# Side-chain swaps in a minibinder against a Tox-REase-7 protein

The starting design is a 63-residue minibinder that rests two helices against its target, a Tox-REase-7 domain-containing protein from Saprospirales. All structures and binding effects here are computed predictions, not laboratory measurements.

Target sequence: MENGILTDAKDEVLVRKLIEQVVLPRGYQNVKANTEGYDTPSKLSRPNEEGAFIPDATGVLNGKKSYFELAQKTDDLQEVITKWKLLSNLASFKNGKLFLVVPHGNLAFTNRILNNYPIQAEVVKM

Starting binder: VASKRTRQRLWLFLRGVLREAKDVAQNHSDEDEEDEAKQQALVFFVVALQSFLDEQDRRARAQ

A model of the two together, with the target as the first chain:
């Protein structure tokens, strides 16, 4: 649905809203985001498989790297669960957090995943 | 379904792997290509083991 820019990119408007309303106001620096105007966050690539997970945004605060992910309904439930588990563990390795940024209408979906899978994350409503 | 003792031993092993993964991340920068590769390998391994153990615990509760 984007103008063919990136297959893994989310809605640019929502990613910019996430940056402006969640990432920047919290004081994060070295912000990277999967949207125009920012350096793309480092991919998480499987060693022996095609496909990569790109965080929607990352930032550093007090030397600790945190990951920010739009939490949106999808039919690819297992892919989302895998991505959130990876990002949560990676954030923990870097002493940061995974933030699940929830646009209107997506909180029940987000809570259902968090209630059924052991994923450490902070939920932030947009 | 693995036994309770086996699941407990594997959860303890996972805690050790997580501690090692944090040590790797804290002792090297994000921009070091070798450290990034080690960290990615560790995080994928951790998620696989964590998912397996969580599913085993879930199945044990259902029975």
């Amino acid at each position: 649905m984007e103008n063919g820019i990136l297959t893994d990119a989310k809605d640019e408007v929502l990613v910019r809203k996430l940056i402006e309303q969640v990432v920047l106001p919290r004081g994060y620096q070295n912000v990277k985001a999967n949207t125009e105007g920012y350096d793309t966050p480092s991919k998480l690539s499987r060693p022996n498989e095609e496909g990569a997970f790109i965080p929607d945004a990352t930032g550093v605060l007090n030397g600790k790297k945190s990951y920010f992910e739009l939490a949106q309904k999808t039919d690819d439930l297992q892919e989302v669960i895998t991505k959130w588990k990876l990002l949560s563990n990676l954030a923990s390795f870097k002493n940061g957090k995974l933030f699940l940024v929830v646009p209107h209408g997506n909180l029940a979906f987000t809570n259902r995943i968090l209630n059924n899978y052991p994923i450490q994350a902070e939920v932030v409503k947009m | 379904v693995a036994s309770k003792r086996t699941r407990q031993r594997l959860w303890l092993f996972l805690r050790g792997v997580l501690r090692e993964a944090k040590d790797v991340a804290q002792n090297h920068s994000d921009e070091d290509e070798e450290d990034e590769a080690k960290q990615q390998a560790l995080v994928f391994f951790v998620v696989a083991l964590q998912s397996f153990l969580d599913e085993q615990d879930r199945r044990a509760r259902a029975q």

Helix 2 makes most of the contacts. Its V43, F44 and V47 cover a patch around target L44, L86, L90 and F93, flanked by hydrogen bonds. Helix 1 also leans on target F93, while D30 in the connecting loop forms salt bridges with target K65 and K94.

Each mutant is built on and compared with the working design, the best so far. Residues are the binder's unless labelled as the target's.

## 1. E36->Q

E36, on helix 2, only grazes target S42 and K94. With glutamine there, predicted affinity rises, and this becomes the working design. Q36 merely brushes target S42, so the contacts do not explain why removing the charge helps.

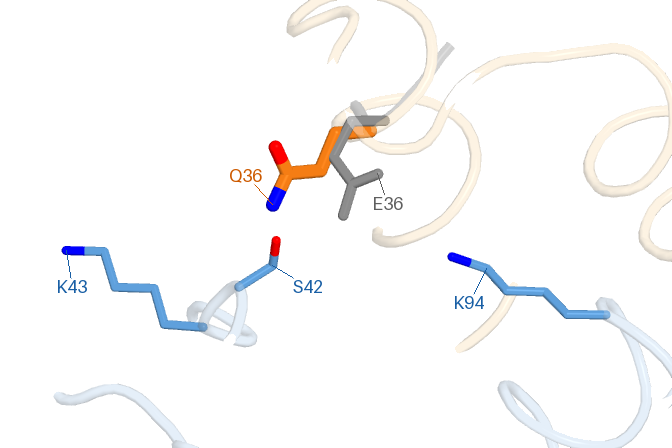
E36->Q, with the old side chain gray, the new one orange, and target S42, K43 and K94 blue. Only one of the repeated predictions is pictured each time, with dashes for its possible hydrogen bonds; the discussion ignores those that don't recur across predictions.

## 2. A21->Y, Q26->Y

On helix 1, A21 touches target F93 and Q26 hydrogen-bonds to target N95. The mutant is a poorer predicted binder and is dropped. It cannot be placed reliably on the target, perhaps because one or both rings crowd the interface.

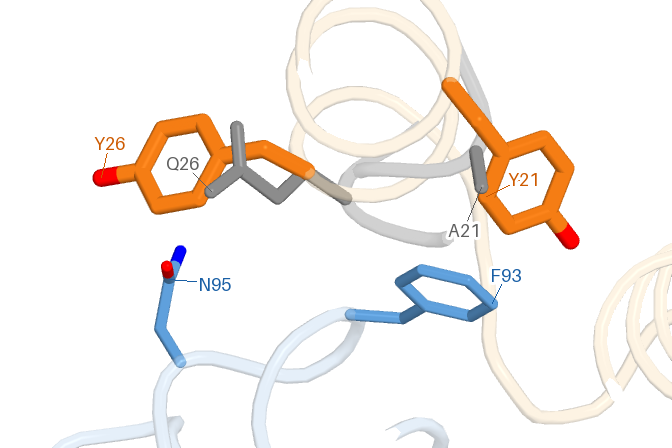
A21->Y and Q26->Y beside target F93 and N95.

## 3. E31->D, Q36->R, D54->N

Loop residue E31 pairs with target K32. On helix 2, Q36 skims target S42 and D54 rests on target P118. Predicted affinity falls sharply, and the mutant is discarded. No dependable binding mode emerges; the shorter acid or the new positive charge could be responsible.

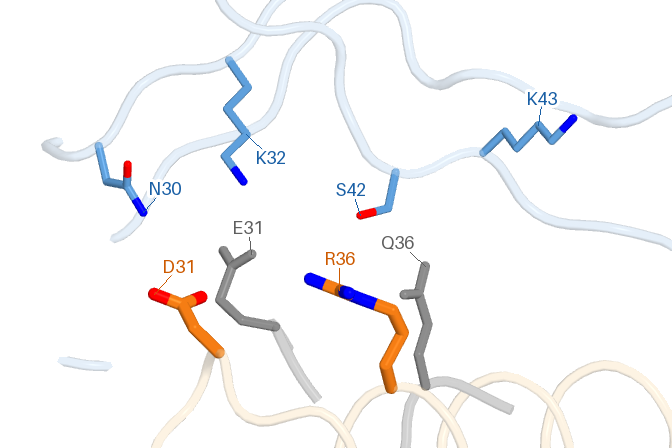
E31->D and Q36->R near target K32, S42 and K43.

## 4. K22->R, A25->L, F44->R

K22 and A25 on helix 1 contact target F93, and K22 hydrogen-bonds to target N95. F44 lies against target L44, S45, R46 and L86. The mutant is far inferior by the score and is set aside. Its placement is uncertain, but putting a charge where an aromatic ring was packed is a plausible cost.

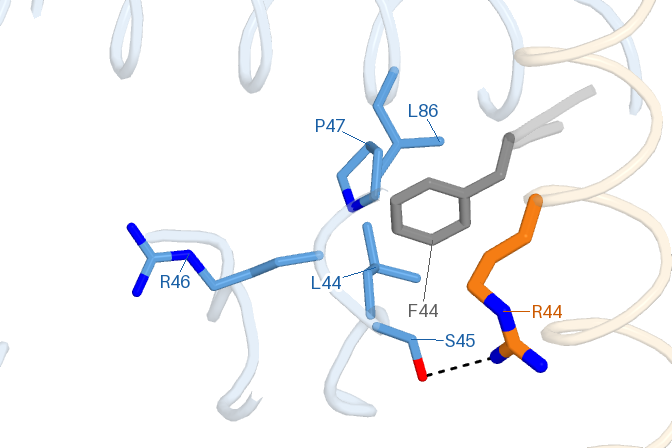
F44->R with target L44, S45, R46, P47 and L86.

## 5. Q39->E, F44->D, R58->L

Along helix 2, Q39 hydrogen-bonds to target K94, F44 spans target L44 to R46 plus L86, and R58 grazes target N116 and Y117. The combination is predicted to be harmful and is not kept.

E39 forms a salt bridge with target K94, but D44 hardly reaches target S45 and L58 has no lasting partner. The binder shifts, and D30 loses its own bridge to target K94. The new charge pair probably cannot repay the lost packing.

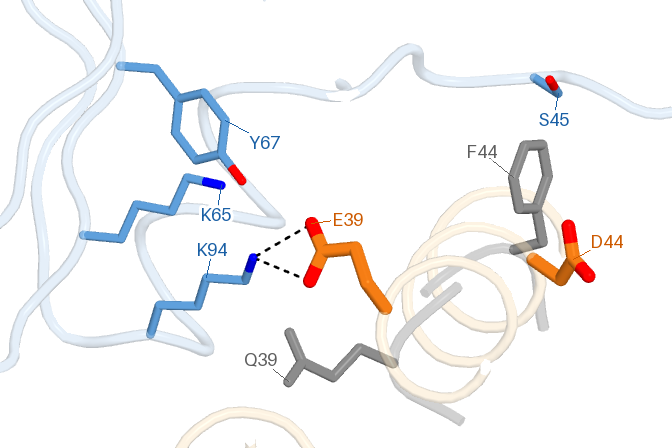
F44->D and Q39->E near target S45, K65, Y67 and K94, with the old binder overlaid on the new pose.

## 6. K22->R, Q36->E

K22 contacts target F93 and N95, while Q36, here returned to glutamate, brushes target S42. Predicted affinity falls steeply, so the working design stands. There is no trustworthy pose to inspect. Undoing the first swap likely contributes, though arginine may add its own penalty.

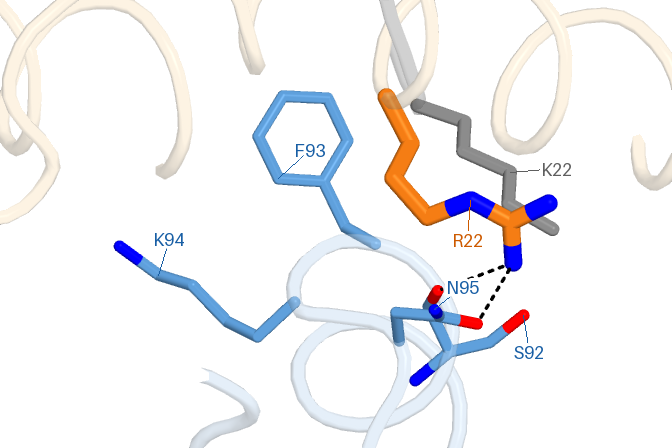
K22->R beside target F93, K94 and N95.

## 7. L18->I, V43->L, D54->N

L18 on helix 1 touches target F93, V43 sits among target L86, N89, L90 and F93, and D54 meets target P118. This is a much better predicted binder, and all three swaps carry forward.

L43 keeps valine's partners and also reaches target L44. I18 eases away from target F93, V46 now touches that ring, and N54 stays on target P118. Leucine's longer reach probably fills the hydrophobic patch better, although no mutant tests it alone.

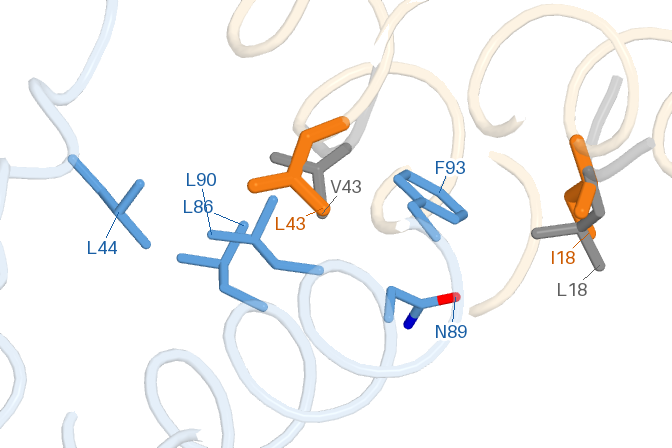
V43->L and L18->I with target L44, L86, N89, L90 and F93.

## 8. D35->A, Q39->L

On helix 2, D35 has no persistent target contact, and Q39 hydrogen-bonds to target K94. The mutant is superior by the score and becomes the working design.

A35 stays clear of the target, while L39 settles against target L90 and F93. The wider nonpolar contact may outweigh losing both the hydrogen bond and E31's bridge to target K32. Removing D35's charge could also matter.

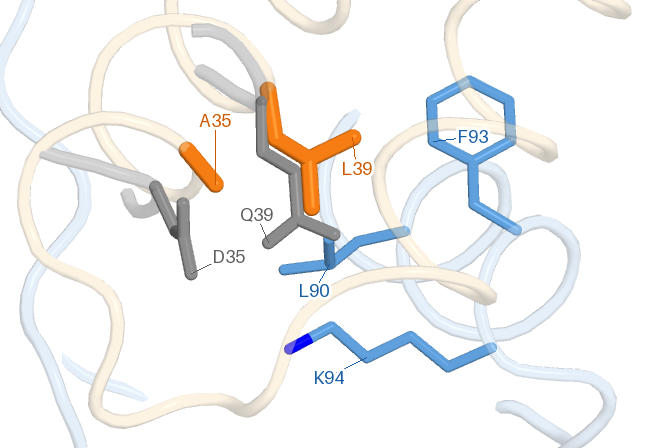
Q39->L and D35->A with target L90, F93 and K94.

## 9. V47->S

V47 nestles against target K85, L86 and N89. The swap is predicted to be harmless but brings no clear gain, so valine stays. Serine hydrogen-bonds to target N89, which may offset the packing it gives up.

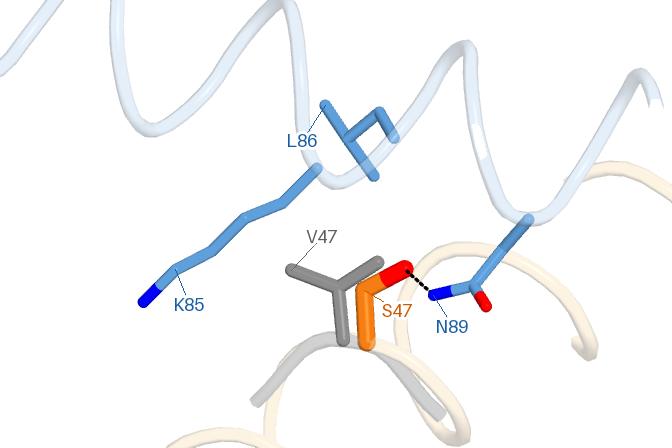
V47->S beside target K85, L86 and N89.

## 10. Q26->H, L43->F

Q26 now only skims target F93 and N95, whereas L43 occupies the middle of the hydrophobic patch. The pair is predicted to be very harmful and is rejected. No convincing complex results, possibly because a rigid phenyl ring overfills a space that suits leucine.

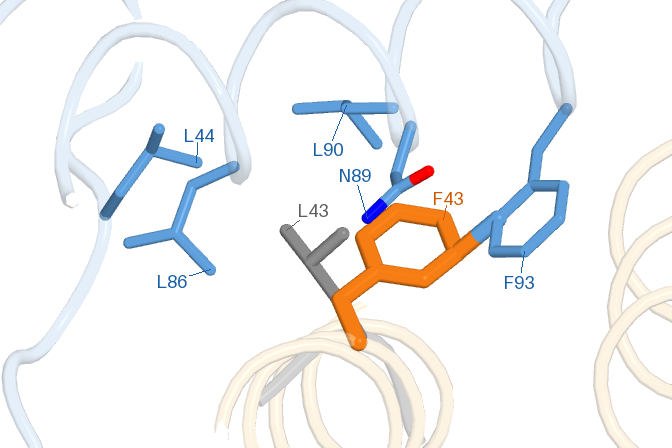
L43->F among target L44, L86, N89, L90 and F93.

## 11. Q40->Y, V47->Q

Q40, on helix 2, touches target L44 and hydrogen-bonds to the backbone of target S45. V47 contacts target K85, L86 and N89. Predicted affinity falls, and neither swap is kept.

Y40 moves to target L90, giving up the backbone bond. Q47 retains packing and bonds to target N89, but S51 loses its bond to target K85. Releasing the target loop is one likely cost.

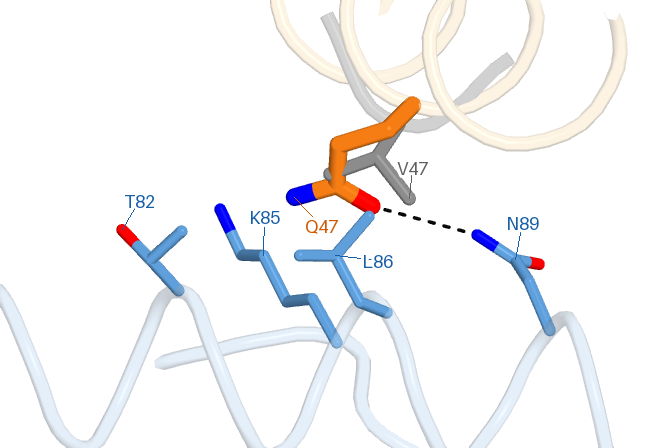
V47->Q with target T82, K85, L86 and N89.

## 12. A21->V, Q26->S, V47->N

A21 rests on target F93, Q26 grazes target F93 and N95, and V47 meets target K85, L86 and N89. The mutant is inferior by the score and is dropped.

V21 still touches target F93, S26 loses contact, and N47 touches target L86 and bonds to target N89. A25, L39 and F44 each lose a hydrophobic partner, suggesting a generally looser fit.

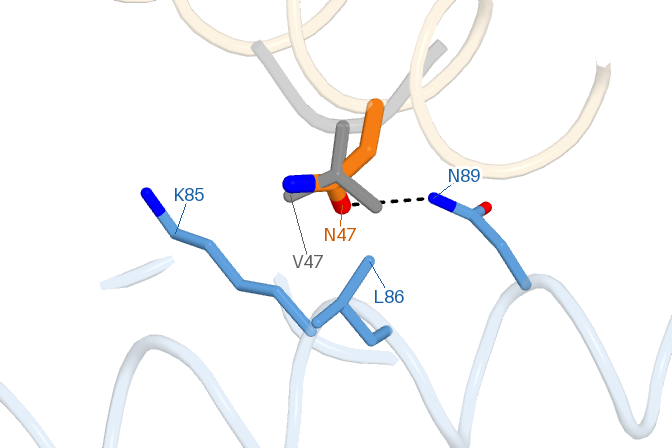
V47->N near target K85, L86 and N89.

## 13. K22->H, L39->E, F44->V

K22 leans on target F93, L39 on target L90 and F93, and F44 on target L44 to P47 plus L86. The result is a far poorer predicted binder, leaving the working design unchanged.

H22 bonds to target N95. E39 touches target L90 and pairs with target K94, which loses its bridge to D30. V44 scarcely reaches target P47. As in mutant 5, new polar contacts seem unable to replace the ring's broad coverage.

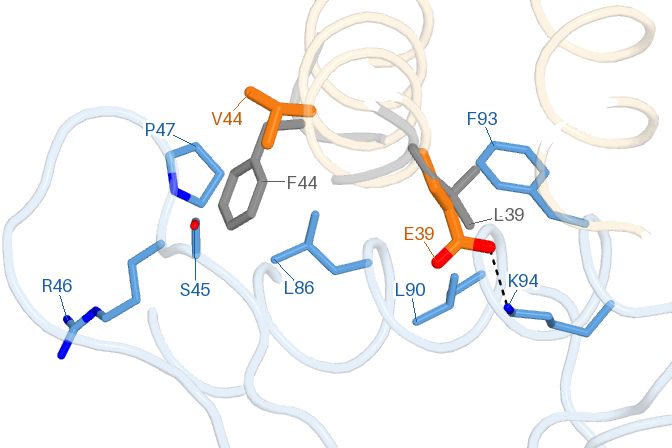
F44->V and L39->E with target P47, L86, L90, F93 and K94.

## 14. Q40->V

Q40 holds the target loop through target L44 and the backbone of target S45. With this single swap, predicted affinity falls sharply, so glutamine stays.

Valine still touches target L44, but its side chain cannot hydrogen-bond. L43, V46 and V47 also lose contacts, suggesting that glutamine's bond helps seat the whole helix.

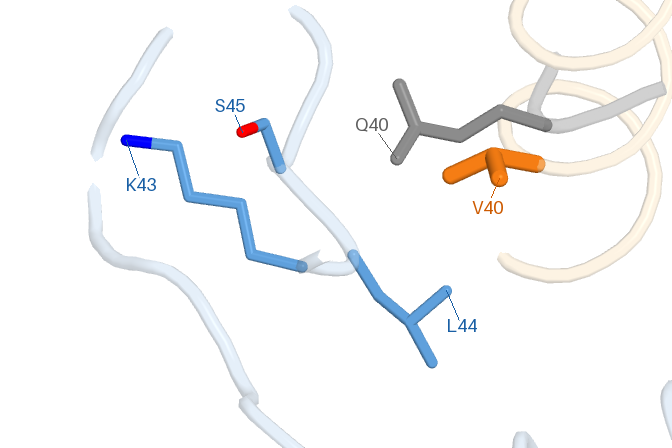
Q40->V beside target K43, L44 and S45.

## 15. K22->T, A25->G

Both original residues press against target F93. Predicted affinity is essentially unchanged, and the working design stands. T22 and G25 only brush that ring, with G25 also grazing target K94, so close packing here appears dispensable.

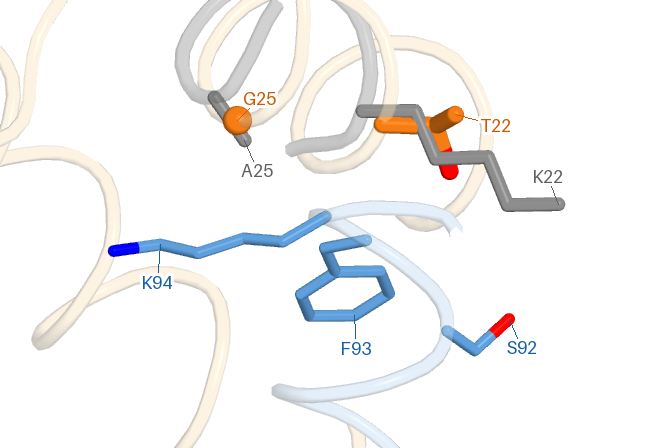
A25->G and K22->T near target S92, F93 and K94.

## 16. A25->E, L43->Y

A25 touches target F93, and L43 contacts target L44, L86, N89, L90 and F93. The mutant is far inferior by the score and is discarded. Its position on the target is unresolved. Tyrosine may be too bulky, echoing mutant 10, though a charge beside target F93 could also hurt.

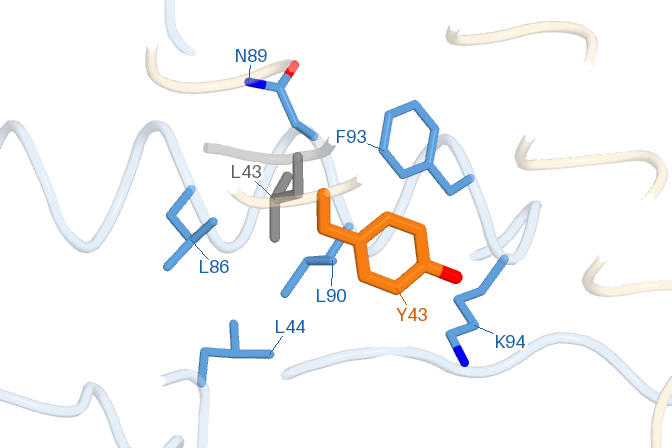
L43->Y among target L44, L86, N89, L90 and F93.

## 17. K22->W, Q50->T

K22 lies on target F93, while Q50 on helix 2 hydrogen-bonds to target N89. The swaps are predicted to be harmful together and are not adopted. W22 only skims target F93 and N95, and T50 makes no stable contact, probably because it is too short.

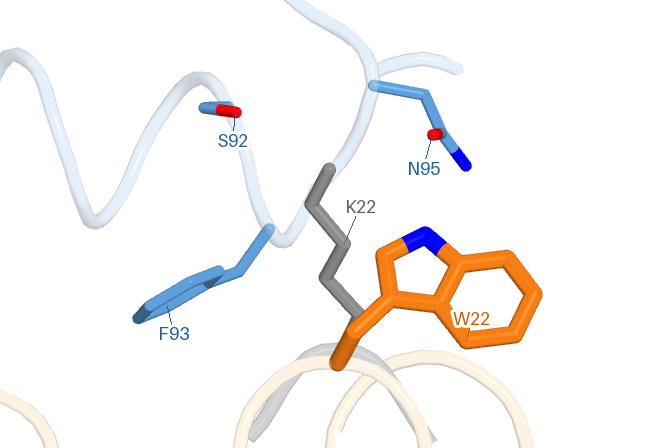
K22->W beside target S92, F93 and N95.

## What this target wants from a binder

The best design is mutant 8, a far better predicted binder than the start. It carries L18->I, D35->A, E36->Q, Q39->L, V43->L and D54->N.

Final sequence: VASKRTRQRLWLFLRGVIREAKDVAQNHSDEDEEAQAKLQALLFFVVALQSFLNEQDRRARAQ

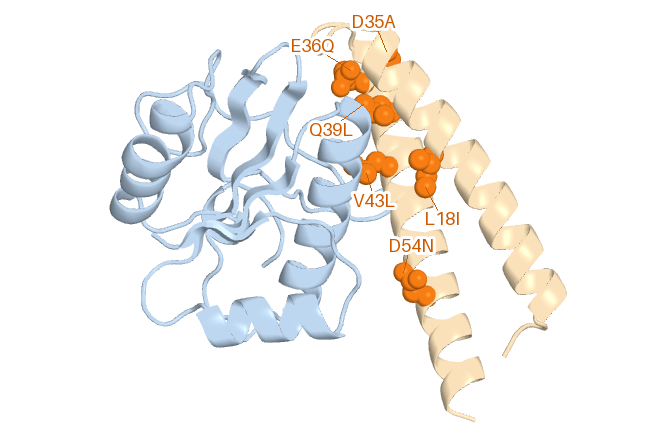
The final complex, with the target pale blue, the binder pale orange, and side chains that differ from the start as orange spheres.

The predictions favor a hydrophobic face on helix 2, with leucines at 39 and 43 and phenylalanine at 44 covering target L44, L86, L90 and F93. Mutants with aromatic rings at 43, or charged or small residues at 44, all score worse, though each carries other swaps too.

Around that core, the predictions favor glutamine at 40 to bond with the target backbone, and glutamine over glutamate at 36; single swaps support both. The best design also keeps Q50 and S51 bonded to target N89 and K85, and D30 paired with target K65 and K94. Position 47 accepts valine or serine. On helix 1, small residues at 21 and 25 look safest beside target F93. Trading core packing for an extra polar contact appears best avoided.